The target is an SCP2 domain-containing protein from Mycobacteriales: MLAFTDPTDLRKFVGGIFEKAYLDEKLGPKLTATGAVLLVSCHDPVCEVVLDMPNNKVYSSVAEGGVTPNATLRMSSEDANKFWQGKLNMTMALTKGTVKAEGQIMKVLKLVPSTKFLFPIYIQDLKDAGREDLIA

The starting design is a helical minibinder of 65 residues: EDFEEQLDRFDDKQIKRIDKVAKKNKAESLAEALKAFIKEVKKSGDEDEEDLELVEELYDFIDDI

The site is built on two helical stretches of the target, T91 to K96 and I105 to K116, with a short strand and loops between them. It offers hydrophobic side chains such as M92, M106 and L109 among several lysines. Below, residues numbered up to 65 belong to the binder, and higher numbers belong to the target.

At the start, binder L7, F10, I15, I18 and L30 gather around target M106. D19 hydrogen bonds to the backbone of I105, M106 and K107, while E4 and D8 form salt bridges with K116 and K110. All structures and outcomes here are computed, with each predicted complex assessed at its interface, and nothing is measured. Each variant is compared with the working design, the best one up to that point.

The first variant swaps K to I at position 23, in helix 2, and is a much poorer predicted binder. K23 has no consistent contact with the target, yet with isoleucine the binder cannot be placed reliably. The swap trades a charge for a branched hydrocarbon, but the contacts do not explain the drop.

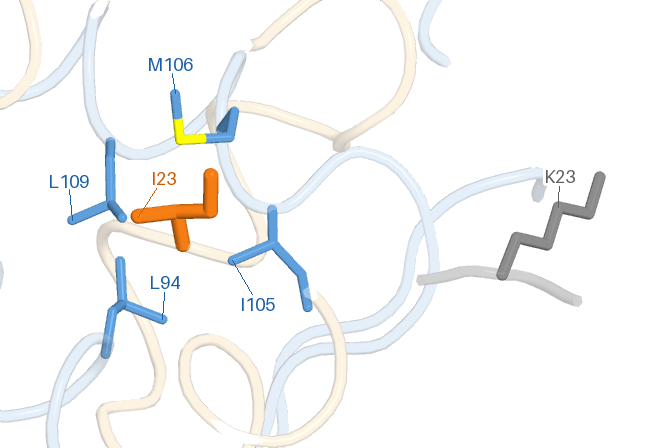
K to I at position 23, laid onto the earlier pose near L94, I105, M106 and L109, with the old side chain gray, the new one orange and target residues blue. Dashes in these pictures mark polar contacts in a single prediction; the discussion ignores those that don't recur across predictions.

With E to T at loop position 28 and A to E at position 31 in helix 3, the modelled interaction gets stronger. T28 gives up the glutamate's salt bridge to R74 but removes a negative charge near E102, keeping the contact with K100 and the backbone hydrogen bond to A101. E31 retains the backbone bond to T95 and adds a salt bridge with K96. F3 also reaches L109. Better charge matching is a plausible reason, though neither swap is tested alone. Both enter the working design.

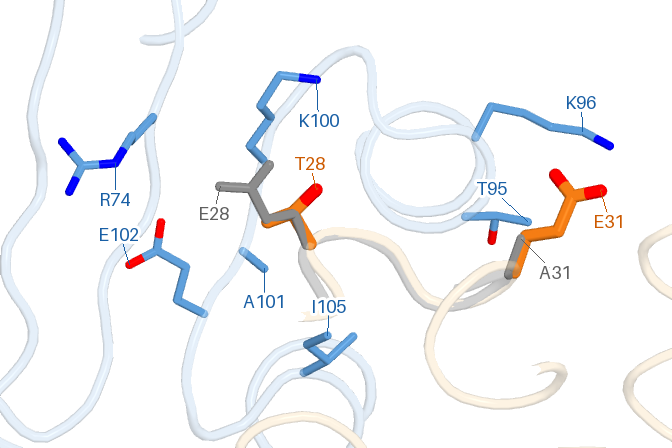
E to T at position 28 and A to E at position 31, with R74, T95, K96, K100, A101, E102 and I105.

A variant with I to M at position 18, in helix 2, scores far below the working design. Methionine still meets M106, but the binder shifts. F3 gains contacts with T91 and M106, and E4 with M90, while L7 loses M106 and both L7 and D8 lose their polar links to K110. The compact, branched isoleucine may hold this arrangement better than a flexible chain does.

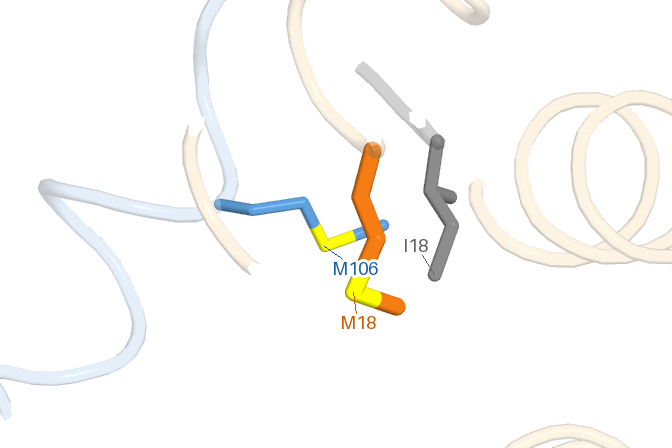
I to M at position 18, beside M106.

Pairing L to E at position 7 with I to L at position 15 gives what is expected to be a much weaker binder. L7 in helix 1 lies against M106, L109 and K110, and I15 in helix 2 against M106, K107 and K110. After the swaps, no dependable pose emerges. Putting a carboxylate into a hydrophobic patch is the likelier cause, but the changed branching at 15 could contribute.

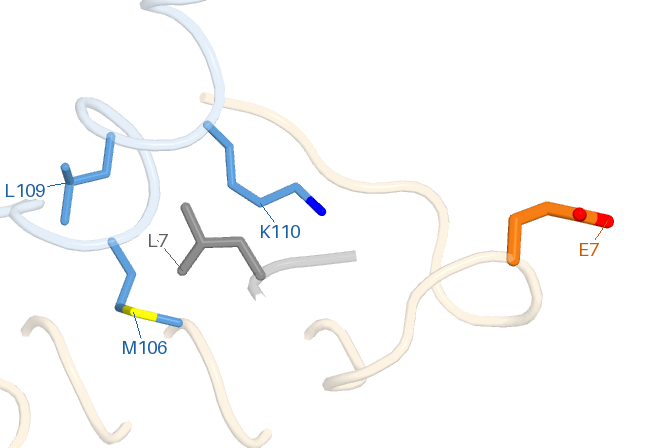
L to E at position 7, laid onto the earlier pose near M106, L109 and K110.

Next come K to E at position 16, in helix 2, and A to G at loop position 27. The modelled interaction gets much weaker. Residue 16 only grazes K107 with either charge, and residue 27 trades faint contacts with A101 and I105 for one with E102. Elsewhere, the D8 salt bridge to K110 disappears, and L30 and E31 both lose hold of T95. Glycine might loosen the loop leading into helix 3, although the two effects cannot be separated.

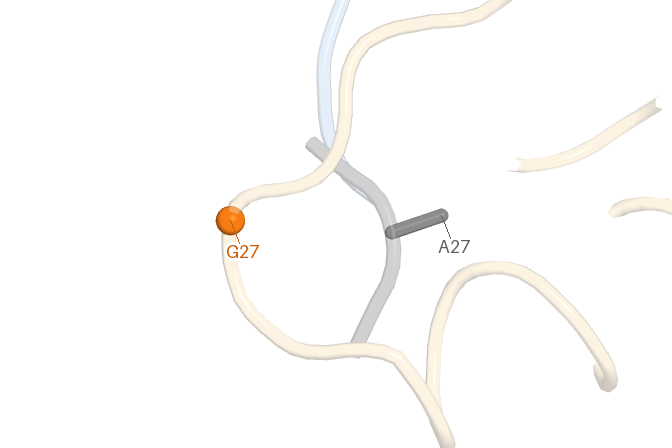
A to G at position 27, with the old binder laid onto the new pose and no target residue near enough to draw.

The variant with A to P at position 27 and E to H at position 31 is a far poorer predicted binder. P27 settles against G103 with a backbone hydrogen bond, and F3, E4 and D19 gain contacts. However, H31 keeps neither the bond to T95 nor the salt bridge to K96, T28 leaves K100 and A101, and F10 leaves M106. Proline restricts backbone shape and may pull the loop out of register, while histidine lacks the negative charge that suits K96.

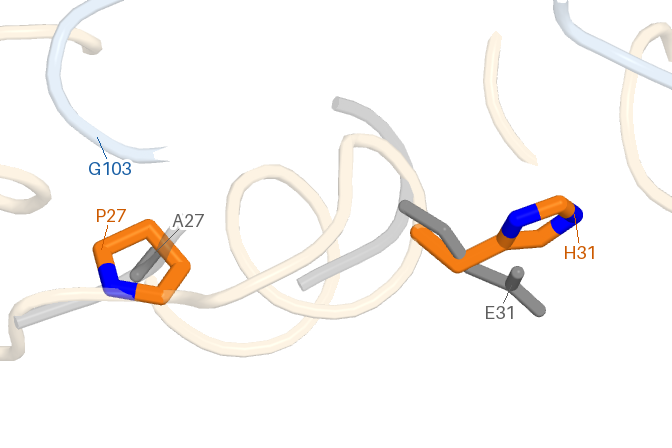
A to P at position 27 and E to H at position 31, near G103, with the old binder laid onto the new pose.

Swapping I to Q at position 65, the binder's last residue, leaves the modelled interaction about the same. Isoleucine rests against M92, whereas the polar glutamine only brushes it, so the original contact seems to contribute little. The working design keeps isoleucine.

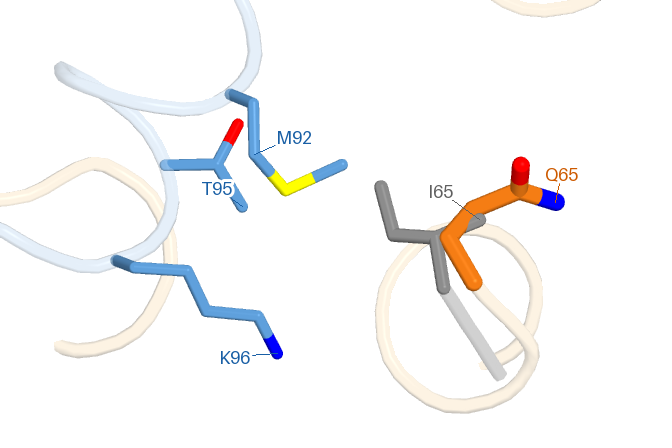
I to Q at position 65, with M92, T95 and K96.

With A to I at position 33, in helix 3, the design is expected to be a much weaker binder. Alanine sits just within reach of I105, while isoleucine presses against M106 and the pose moves. Helix 1 makes new contacts with K116, M106 and T91, but F3 loses L109, and the polar links from L7 and D8 to K110 break. The added bulk probably crowds a tight space.

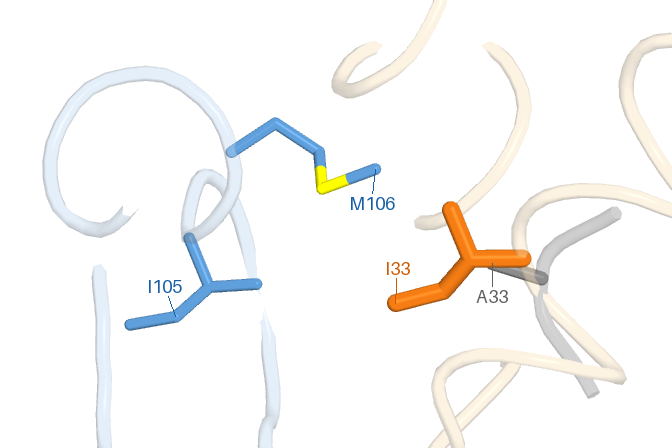
A to I at position 33, with I105 and M106.

Changing I to W at position 18 scores far below the working design. The isoleucine's contact with M106 gives way to a complex with no trustworthy placement. The indole ring is probably too large here. Taken with the methionine result, this suggests that shape matters at 18 and hydrophobicity alone is insufficient.

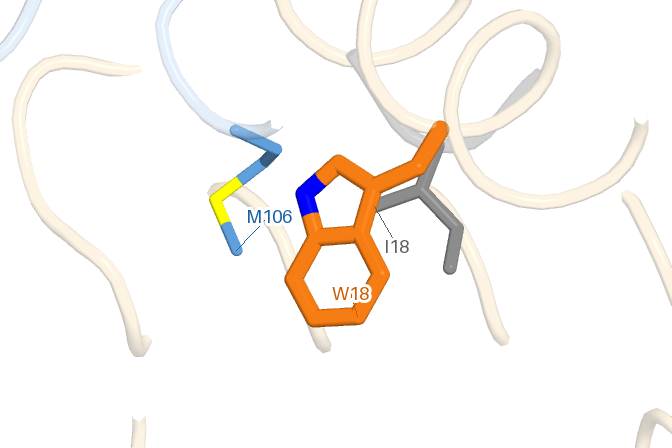
I to W at position 18, beside M106.

A variant with I to M at position 65 is a better predicted binder. Both side chains lie against M92, so the contacts do not clearly explain the gain. Methionine's longer, flexible, nonpolar chain may fit this edge of the site more closely than either isoleucine or glutamine. M65 is carried forward.

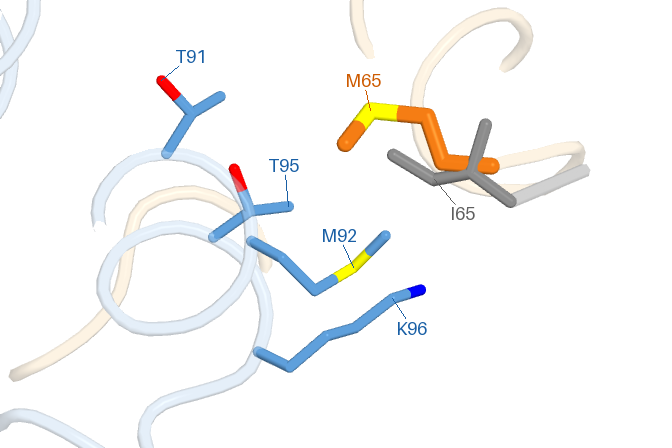
I to M at position 65, with T91, M92, T95 and K96.

After a swap of L to Y at position 58, in helix 4, the modelled interaction gets much weaker. Leucine makes only glancing contact with M106, and tyrosine has no lasting target contact. F3 moves from L109 to M92, and L7 loses side-chain packing against K110. The larger ring may disturb how the binder's own helices fit together, displacing helix 1 indirectly.

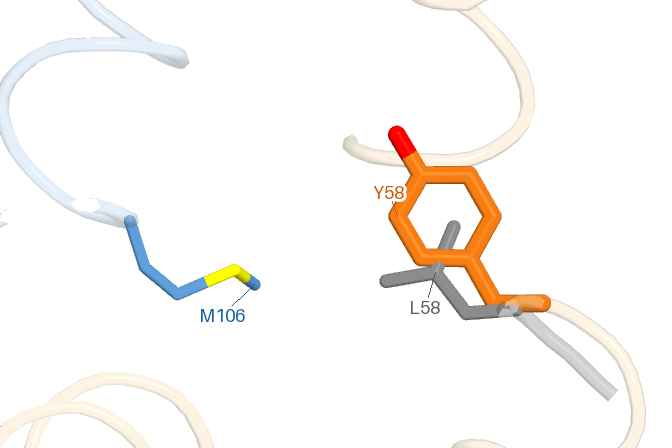
L to Y at position 58, near M106.

Swapping L to G at position 30, at the start of helix 3, gives what is expected to be a stronger binder. The leucine's contacts with T95, M106 and L109 vanish, but the backbone hydrogen bond to L94 remains. F3 now reaches T95, and E4 rests against T91 and hydrogen bonds to it. In exchange, the D8 salt bridge to K110 is lost, as is packing of F10 on M106 and T28 on K100. Removing the side chain may let the binder sit more comfortably against the T91 to T95 helix. G30 joins the working design.

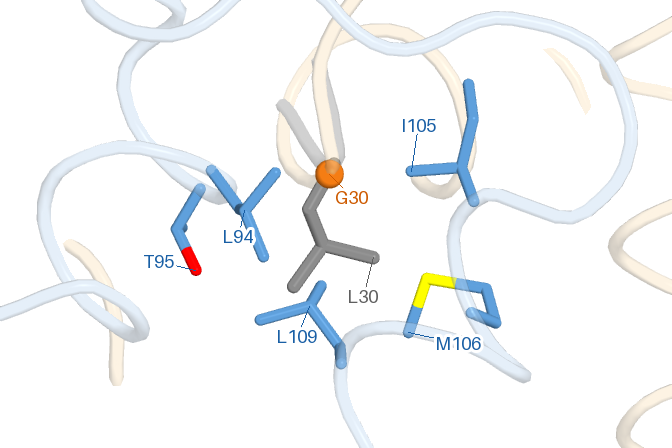
L to G at position 30, with L94, T95, I105, M106 and L109.

On this background, K to I at position 23 scores about level with the working design. Lysine again has no regular target partner, while isoleucine now contacts G103, and D19 loses its packing against I105. The same swap was very costly in the starting design, so its effect appears to depend on the rest of the binder. K23 stays.

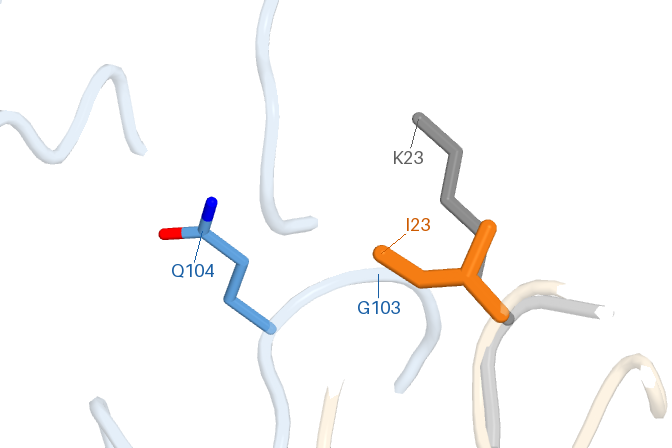
K to I at position 23, with G103 and Q104.

Combining L to I at position 7 with D to Q at position 63, in helix 4, makes a comparable predicted binder. I7 keeps K110 but no longer reaches M106 or L109, and F3 loses T95 while E4 loses T91. Q63 skims K96, where aspartate had no stable contact. The salt bridge from E31 to K96, which has lapsed in the working design, returns and may offset the losses. Neither swap is kept.

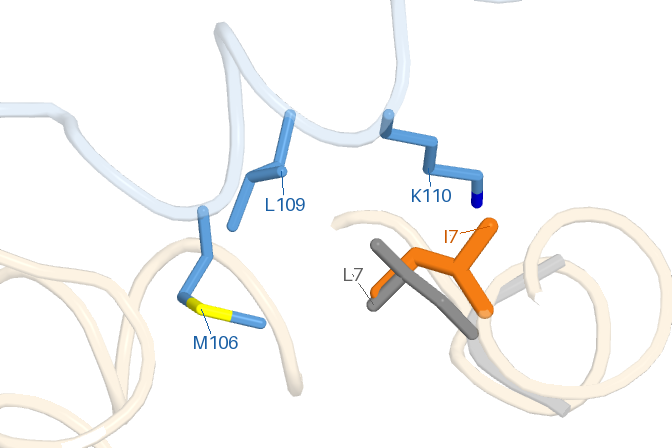
L to I at position 7, with M106, L109 and K110.

With F to V at position 3, in helix 1, and D to Q at position 63, the modelled interaction is essentially unchanged. The smaller valine keeps T91 but falls short of T95. L7 loses M106, and M65 loses T91 and T95. Once more Q63 lightly touches K96 and the E31 salt bridge appears, perhaps because a competing negative charge has gone. The working design stays as it is.

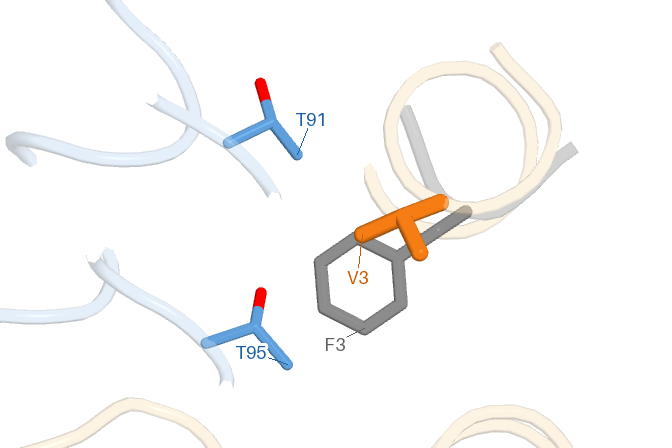
F to V at position 3, with T91 and T95.

A variant with K to E at position 16 and G to L at position 30 scores below the working design. E16 forms a salt bridge with K107, where lysine had no persistent contact. L30 recovers T95, M106 and L109, and the earlier contacts of D8, F10 and T28 return, while F3 loses T95 and E4 loses T91. This mirrors the glycine swap, so leucine is the likely cause, although E16 is never tested alone.

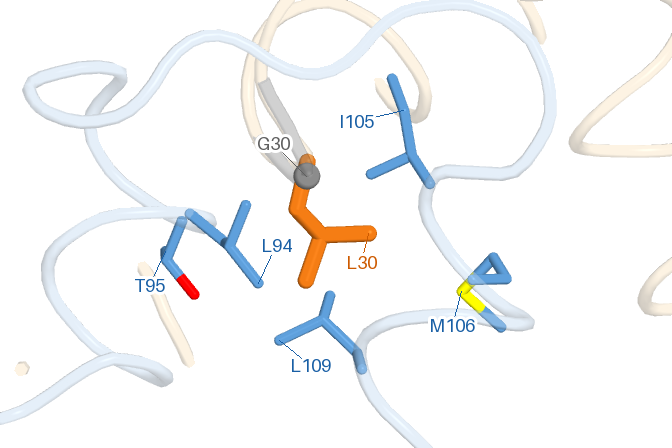
G to L at position 30, with L94, T95, I105, M106 and L109.

Swapping S to Q at loop position 29 together with A to K at position 33 gives a much poorer predicted binder. S29 nestles lightly among L94, T95, K96, G97, A101 and I105, and A33 now sits against M106. With both enlarged, the binder finds no reliable pose. Either could overfill its space, and lysine also brings a charge to a hydrophobic contact.

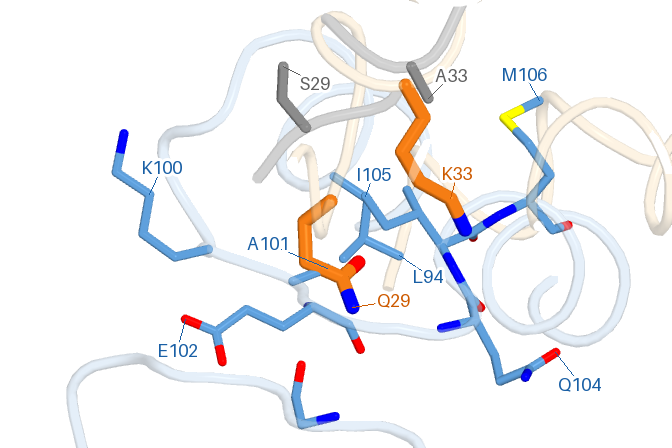
S to Q at position 29 and A to K at position 33, laid onto the earlier pose near T72, L94, K100, A101, E102, Q104, I105 and M106.

The best design overall carries E to T at position 28, L to G at 30, A to E at 31 and I to M at 65. It scores far above the start, and its interface is predicted with confidence.

Its sequence is: EDFEEQLDRFDDKQIKRIDKVAKKNKATSGEEALKAFIKEVKKSGDEDEEDLELVEELYDFIDDM

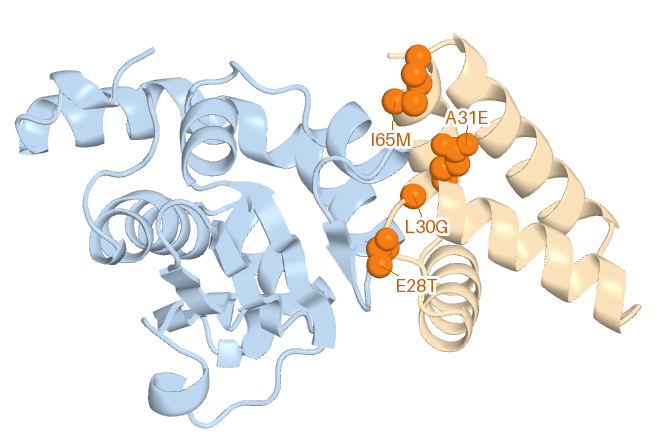
The final complex, with the target pale blue, the binder pale orange and side chains that differ from the start as orange spheres.

The predictions favor a closely fitted hydrophobic cluster around target M106, formed by binder L7, I15, I18, A33 and L34. Position 18 does best with isoleucine and 33 with alanine, while 7 appears to need a nonpolar chain. Beside this cluster, D19 supplies a carboxylate to the backbone of I105 to K107, and E4 links T91 and K116. Both are constant features of the design, though neither is tested by a swap.

The predictions also favor backbone contact along positions 28 to 31, with T28, G30 and E31 bonding to A101, L94 and T95. That segment appears to suit a neutral residue near E102, a small one at 29, glycine at 30 and an acid near K96. At the edge, methionine at 65 covers T91, M92 and T95, while 3 and 63 seem more tolerant. The changes to avoid are methionine or tryptophan at 18, added bulk at 33 or 58, and probably charge in the hydrophobic cluster or glycine or proline at 27.